Q: A tryptophan sits on a strand of this target, a nuclear transport factor 2 family protein from Bacteroidota. How does the starting 63-residue minibinder meet it?

Target: MGKYILLSLMLISFNLKSQELINSVEKQGVHDVIIKLFDGMRAGDSSMVHSVFSDDVRMYTSAENSEGNIVIKKGDLQAFLNAVGTPHDDIWDEKIWNTKVDVEMGVAQVWTDYAFYIGDKFSHCGIDAFQLIEQNGWKIIQLIDTRKKVNCEKPK

Starting binder: QNPKAPIGGPFLFAEMYYYVLQLAKEEGLDLKETRKKFNEFMDKEGTEIDENPKEILELVKKL

Backbone model:
Amino acid sequence: MGKYILLSLMLISFNLKSQELINSVEKQGVHDVIIKLFDGMRAGDSSMVHSVFSDDVRMYTSAENSEGNIVIKKGDLQAFLNAVGTPHDDIWDEKIWNTKVDVEMGVAQVWTDYAFYIGDKFSHCGIDAFQLIEQNGWKIIQLIDTRKKVNCEKPK
Amino acid sequence: QNPKAPIGGPFLFAEMYYYVLQLAKEEGLDLKETRKKFNEFMDKEGTEIDENPKEILELVKKL
């Protein structure tokens, strides 16, 4: 009885540790895809940026207008890709922190603070909200962000 | 007092940049100068989330 109870507890502990490792590896894979997006933007590499998106991606931004109302605007993947590949004088640099990643059965979500810089100049901040599916690699199927210029917590 | 912010997050900023430069190219403007003025405009002024690229180009040209 005691011998088999101890063995059962060890097997349960091993399974929990294995699940934590698998989950950690999958979360890292999702996080790496988000980093690849930002690296592609920094490099002006539209092919790299395209590689992290589903072609069906939905892109939205939520922001306050000058009247204080929340406005939602839909983005366009092809225009974004074209913009990344268009020459620009300063690096488009997105920094993130407080990043939360959840993964289950080929579905992931990422919620993160961000700040966007044009070269060394702060532009705006907000939250990025990603949804991803695993389809020959993790692909972003939805990106919703918020945009503000004030009350930003920035990494130091 | 609500200071203007750049259009959208990074991808809507990028879209506006692209569309403004395409319009500038169609008008035969100097694209290097237009890029510099666009960045200067967005840094100093910003824009509303629902402003269109043609209106932004006209404002950029005034710099």
């Amino acid at each position: 009885m005691g011998k088999y109870i101890l063995l059962s507890l060890m097997l349960i502990s091993f399974n929990l540790k294995s699940q934590e490792l698998i989950n950690s590896v999958e979360k890292q894979g999702v996080h790496d895809v988000i980093i690849k997006l930002f690296d592609g933007m920094r490099a002006g590499d539209s092919s790299m940026v395209h590689s992290v998106f589903s072609d069906d991606v939905r892109m939205y931004t939520s922001a306050e207008n000058s009247e204080g109302n929340i406005v939602i605007k839909k983005g366009d993947l092809q225009a974004f890709l074209n913009a990344v590949g268009t020459p620009h004088d300063d690096i488009w640099d997105e920094k993130i922190w407080n990043t939360k990643v959840d993964v289950e059965m080929g579905v992931a979500q990422v919620w993160t603070d961000y700040a966007f810089y044009i070269g060394d100049k702060f532009s705006h901040c907000g939250i990025d909200a990603f949804q991803l599916i695993e389809q020959n690699g993790w692909k972003i199927i939805q990106l919703i962000d918020t945009r503000k210029k004030v009350n930003c917590e920035k990494p130091k | 007092q609500n200071p203007k912010a750049p259009i959208g997050g990074p991808f809507l900023f990028a879209e506006m940049y692209y569309y403004v430069l395409q319009l500038a190219k169609e008008e035969g403007l100097d694209l290097k100068e237009t890029r510099k003025k666009f960045n200067e405009f967005m840094d100093k002024e910003g824009t509303e989330i629902d402003e269109n690229p043609k209106e932004i180009l006209e404002l950029v040209k005034k710099l």

A: That is the target's W92, and F13, A14 and Y17 on the binder's first helix gather around it. Nearby, binder F11 nestles among target residues including M59, Y60, F80 and L143, while two binder loops and the second helix add polar contacts. All structures and outcomes here come from comparing computed models of the complex, not from measurements.

Q: What happens with P10->S and L12->F, both in the binder's first helix?

A: Predicted binding is essentially unchanged, so neither swap is kept. Serine gives up proline's contact with target Y114, stays against F116, and hydrogen-bonds to E94 and, through its backbone, H124. Phenylalanine keeps leucine's contact with target T61 but loses K73. The swaps could be neutral or could offset each other.

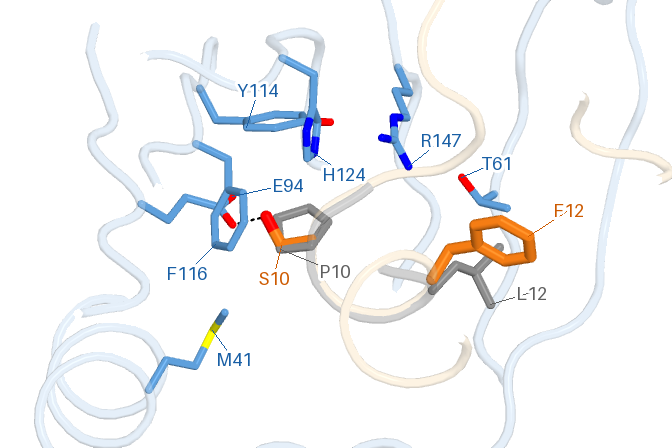
P10->S and L12->F near target T61, E94, F116 and H124, with old side chains gray, new ones orange and target residues blue. Here and below, any dashes link polar atoms that lie close in one sampled model; the text follows the consensus of the predictions, so the two can differ.

Q: And Y17->E, further along that helix?

A: It reduces predicted binding. The tyrosine lies against target T86, H88 and W92 and hydrogen-bonds to the backbone of P87. The glutamate cannot be placed reliably, but a small charged group is probably a poor substitute for a ring on this surface.

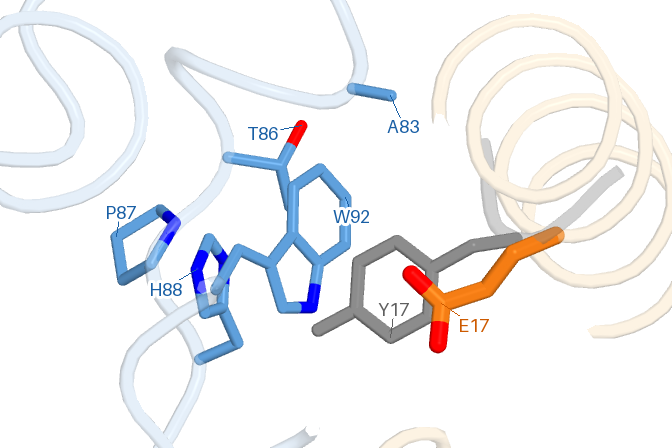
Y17->E beside target T86, P87, H88 and W92.

Q: What about G9->Y in the opening loop, with R35->H in the second helix?

A: Predicted binding is greatly reduced. The glycine grazes target T61, Y114, H124, D145 and R147, while the arginine touches P87 and forms a salt bridge with D89. Neither replacement has a dependable modelled position. Crowding by tyrosine and loss of the charge pair are both plausible causes.

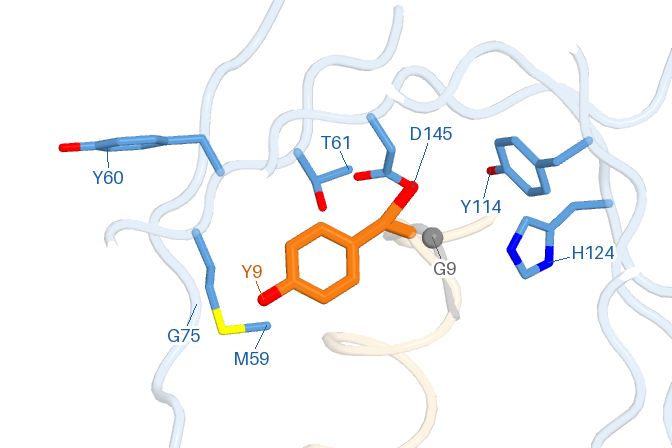
G9->Y among target T61, Y114, H124 and D145.

Q: Suppose A5->G in the opening loop accompanies P10->S?

A: Predicted binding is improved, making this the best design so far. Glycine loses alanine's backbone hydrogen bond to target R147 and only brushes R147 and K149. Serine again bonds to target E94 and H124. Its hydroxyl suits the carboxylate, and glycine may free the loop, but neither swap appears alone, so the credit cannot be divided.

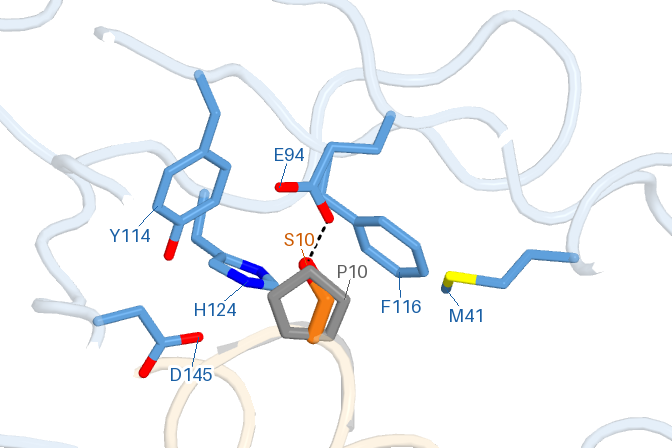
P10->S with target E94, Y114, F116 and H124.

Q: With those two carried forward, what does L12->R do?

A: The design has reduced predicted binding. Arginine touches target T61 and K73, as leucine does, but brings a positive charge close to that lysine. Repulsion is a likely cause, and binder G9 also loses a backbone hydrogen bond to target T61.

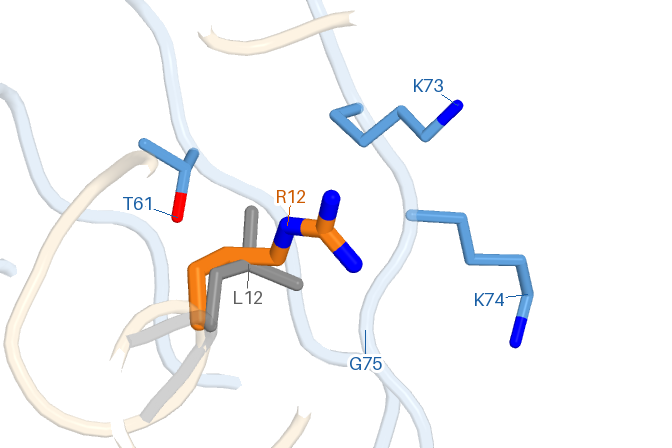
L12->R next to target T61 and K73.

Q: How about E51->F, in the loop after the second helix?

A: Predicted binding stays about level, and the swap is dropped. Both side chains only skim target K73, so the ring finds little surface to cover. A few contacts shift at binder P6 and L12, with no clear net effect.

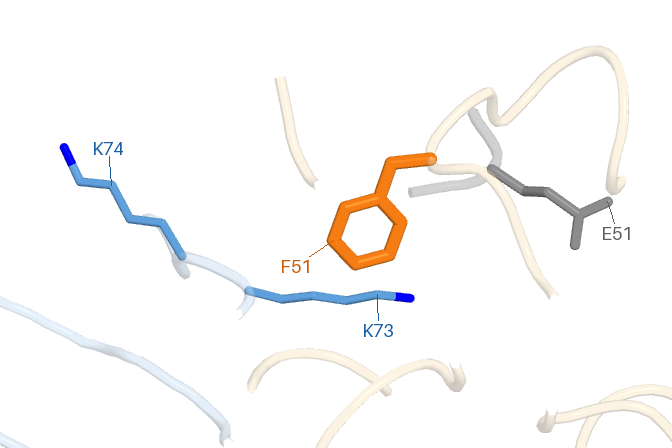
E51->F near target K73 and K74, with the old binder overlaid on the new pose.

Q: What comes of Y17->F together with R35->K?

A: The pair improves predicted binding and joins the best design so far. Phenylalanine keeps the ring contacts with target T86, H88 and W92 but lacks the hydroxyl that bonds to P87's backbone. Lysine now bonds to that backbone, in place of arginine's salt bridge with target D89. Binder D43 also gains a backbone hydrogen bond to target K149. The swaps may complement each other, though neither is isolated.

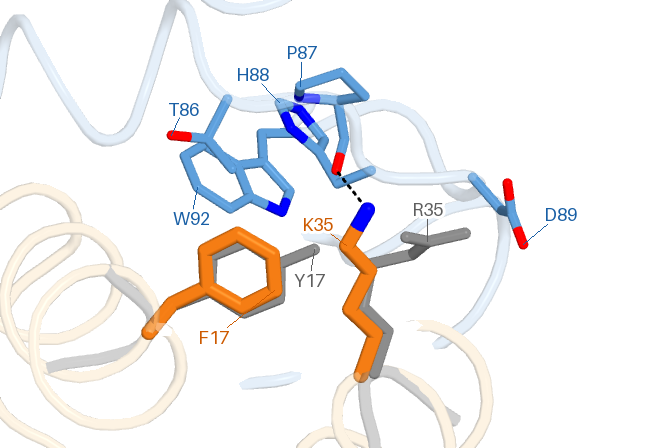
Y17->F and R35->K around target T86, P87, H88, D89 and W92.

Q: And returning to tyrosine with F17->Y, alongside the loop swap E48->A?

A: Predicted binding is sharply reduced. Tyrosine regains its bond to target P87, but alanine cannot make glutamate's hydrogen bonds to the side chain and backbone of target S66. Losing that attachment may matter, and tyrosine might also compete with binder K35 for the same backbone.

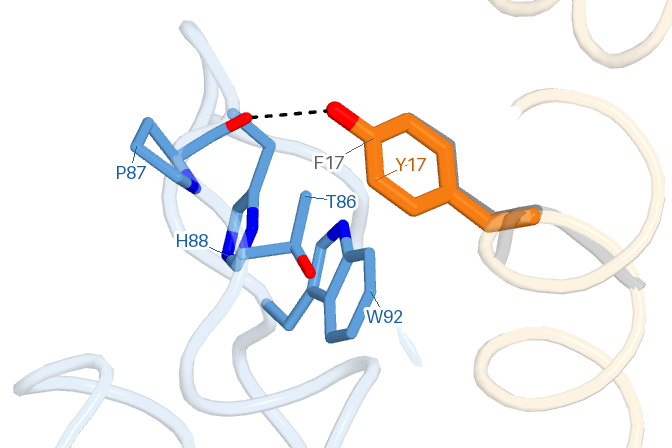
F17->Y against target T86, P87, H88 and W92.

Q: Does P53->A, in the third helix, make a difference?

A: It leaves predicted binding practically unchanged and is not kept. Neither residue has a lasting contact with the target. The bond from binder D43 to target K149 disappears, which suggests that it contributes little.

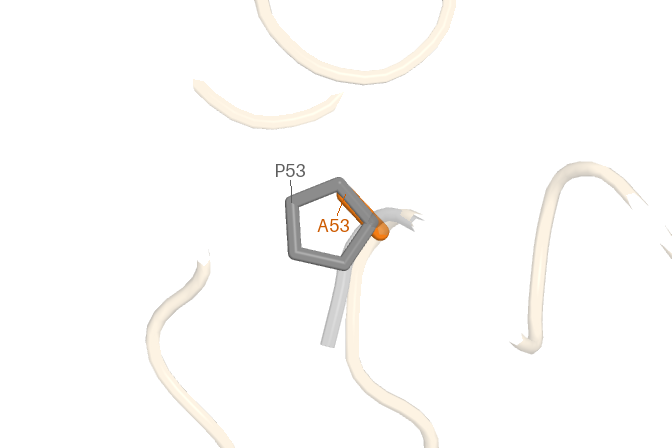
P53->A, with no target residue near enough to draw.

Q: What about F13->Y in the first helix, with E48->M?

A: Together they reduce predicted binding. Tyrosine retains phenylalanine's contacts with target W92, F116 and I118, but adds a hydroxyl to a hydrophobic patch. Methionine rests against target N65 and S66 without glutamate's hydrogen bonds. Binder D50 picks up a bond to target S66, while binder S10 loses its bond to target H124. Either swap could be responsible.

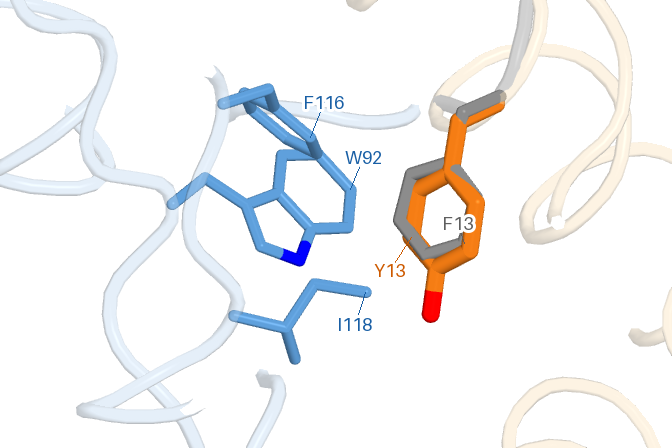
F13->Y beside target W92, F116 and I118.

Q: How does L21->K, also in the first helix, fare?

A: Predicted binding is reduced. Both residues make only glancing contact with target T86, so direct contacts do not explain it. Binder Y18 loses touch with target A79, perhaps reflecting a small shift of the helix.

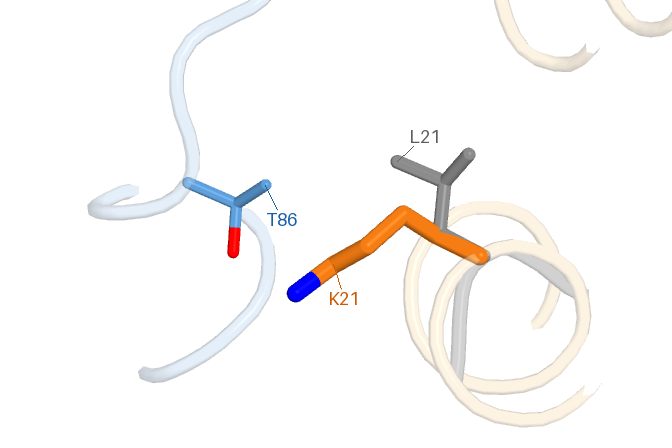
L21->K near target T86.

Q: And F41->L in the second helix, combined with E48->A?

A: This design shows reduced predicted binding. Neither residue at binder position 41 steadily touches the target, and alanine again removes the hydrogen bonds to target S66. That recurring loss points toward binder E48, although leucine could also disturb the binder's own fold.

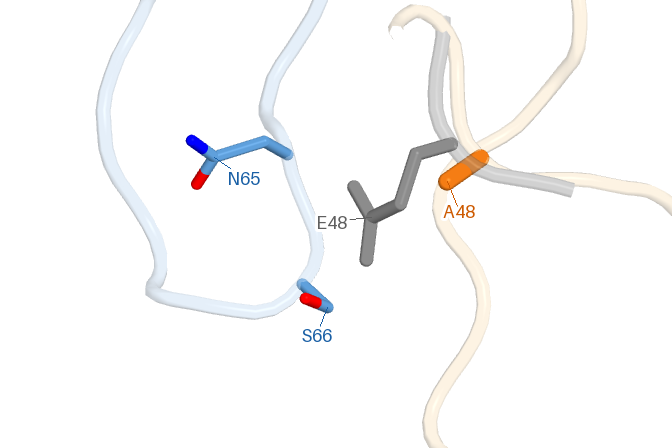
E48->A by target N65 and S66.

Q: What does E51->D do?

A: It improves predicted binding and is carried forward. In the preceding best design, glutamate has no persistent target contact, whereas aspartate lies against target K73 and forms a salt bridge. The charge is the same, so the shorter side chain probably positions it better. Binder N2 also gains contacts with target K73 and K74, though a few others fade, including that of binder L12 with target T61.

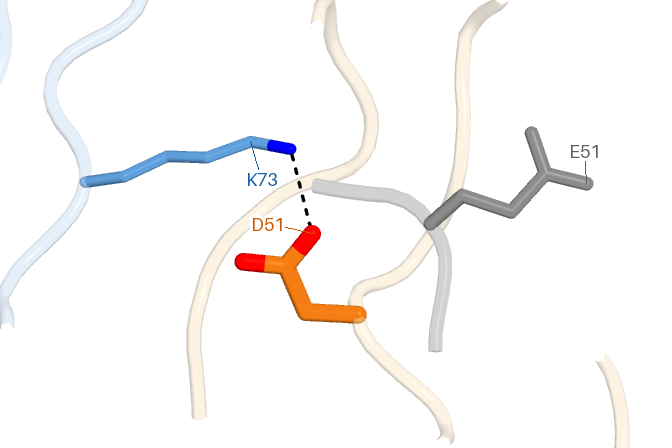
E51->D with target K73.

Q: From there, what about P6->K in the opening loop with F17->I?

A: Predicted binding is greatly reduced. In the best design so far, the proline sits against target A63, E64 and N65 with a backbone bond to K73, and the phenylalanine covers T86, H88 and W92. Where the replacements sit is uncertain. A looser loop, the missing ring, or both could account for the result.

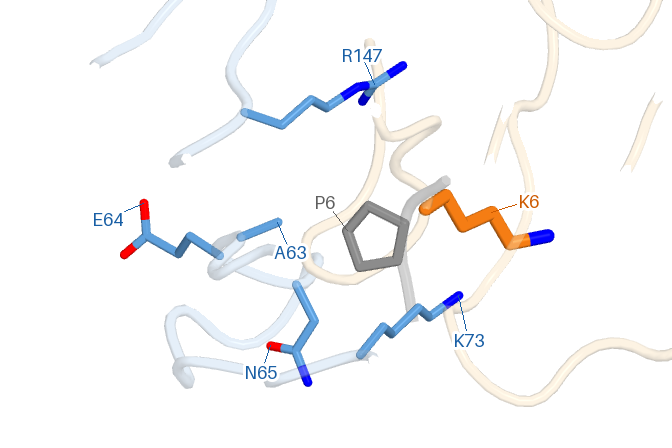
P6->K near target A63, E64, N65 and K73, with the variant overlaid on the earlier design's pose.

Q: What if neighbouring loop residues change, with E48->K and I49->W?

A: There is a large reduction in predicted binding. Lysine touches target S66 but loses glutamate's hydrogen bonds. Tryptophan spreads over target T61, A63, E64, N65, V71 and K73, bonding to E64's backbone, while isoleucine's backbone bond to K73 is lost. Binder N2 also lets go of the target. The broader contact apparently does not repay these losses.

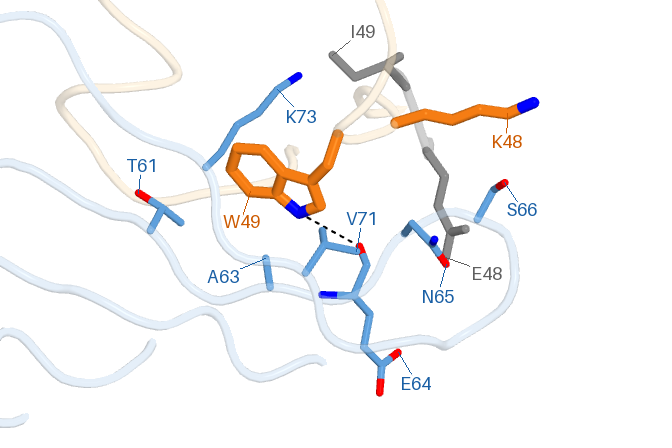
E48->K and I49->W near target E64, N65, S66 and K73, with the old binder overlaid on the new pose.

Q: How about I7->M in the opening loop, plus S10->H?

A: These swaps strongly reduce predicted binding. Methionine loses isoleucine's backbone hydrogen bond to target R147. Histidine still bonds to target E94 and touches F116, and it reaches M41, but the backbone bond to H124 is gone. Its bulk may displace the adjoining loop, though methionine could equally be the cause.

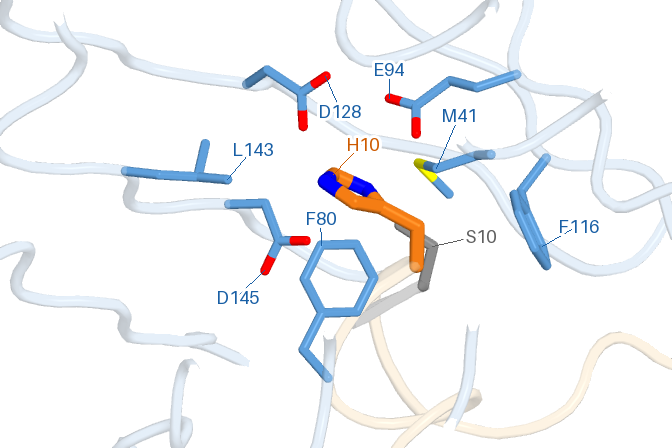
S10->H among target M41, E94 and F116.

Q: And T47->V, in the loop after the second helix?

A: Predicted binding is much reduced. Threonine has no stable target contact and valine merely grazes target R147, so local contacts offer little explanation. Binder N2 loses its hold on target K73 and K74. Since valine replaces a hydroxyl with a methyl, that hydroxyl may help shape the binder's loop.

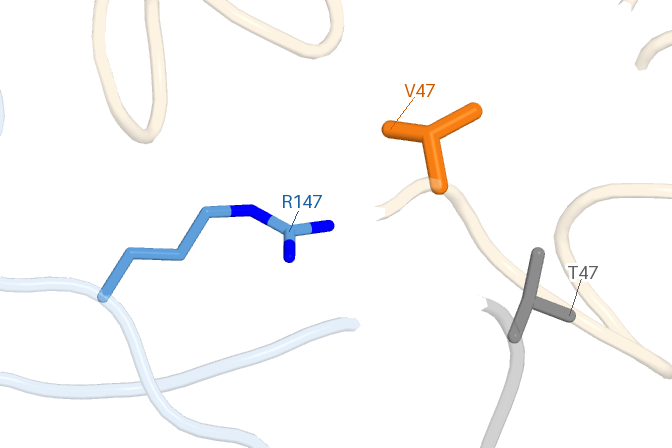
T47->V near target R147, with the old binder overlaid on the new pose.

Q: What happens with N2->A, near the start of the binder?

A: It reduces predicted binding. Asparagine lies against target K73 and K74 and hydrogen-bonds to K74's backbone, while alanine keeps none of this. Binder D43 also loses a salt bridge with target K149. The amide probably helps tether this end of the chain.

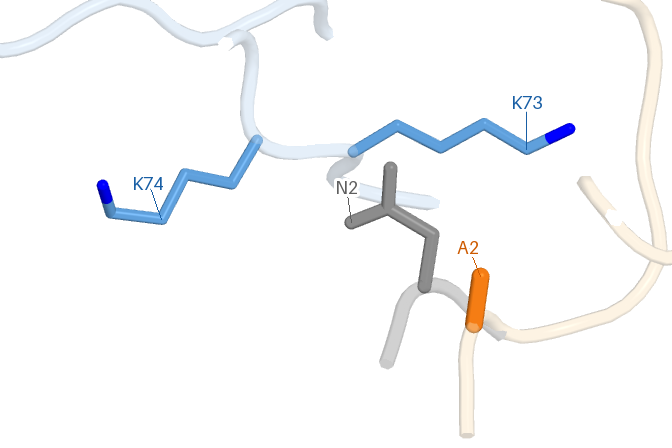
N2->A beside target K73 and K74.

Q: Which design is best overall?

A: The one carrying A5->G, P10->S, Y17->F, R35->K and E51->D. Its predicted binding is greatly improved over the start, and its interface is modelled with confidence.

Final binder: QNPKGPIGGSFLFAEMFYYVLQLAKEEGLDLKETKKKFNEFMDKEGTEIDDNPKEILELVKKL

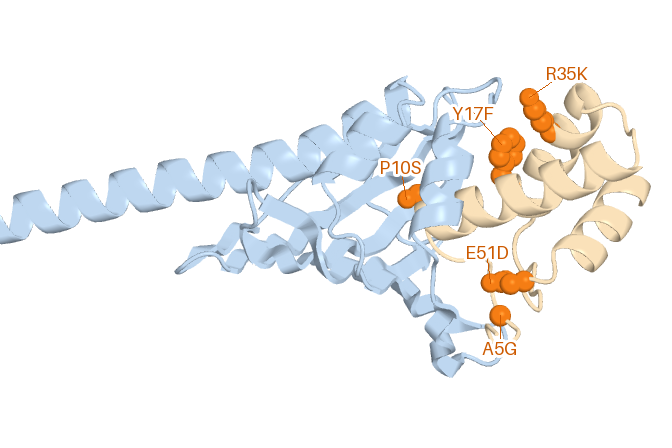
The whole final complex, with the target pale blue, the binder pale orange and side chains that differ from the start as orange spheres.

Q: So what does this target want from a binder?

A: The predictions favor a helix with an aromatic face: binder F11 against target M59, Y60, F80 and L143, binder F13 against target W92, F116 and I118, and binder F17 against target T86, H88 and W92. Binder A14, E15 and Y18 extend that face, although their roles, like that of F11, rest on modelled contacts alone.

Around it, they favor well-placed polar groups: a small hydrogen-bonding serine at binder position 10 for target E94, lysine at 35 for target P87's backbone, glutamate at 48 for target S66, aspartate at 51 for target K73, and asparagine at 2 for target K74's backbone.

They disfavor positive charge at binder positions 12 and 21, glutamate at 17, and valine in place of T47, even though that threonine makes no lasting target contact. Bulky residues at 9, 10 and 49, and replacing P6 or E48, also look best avoided, but that evidence comes only from paired swaps.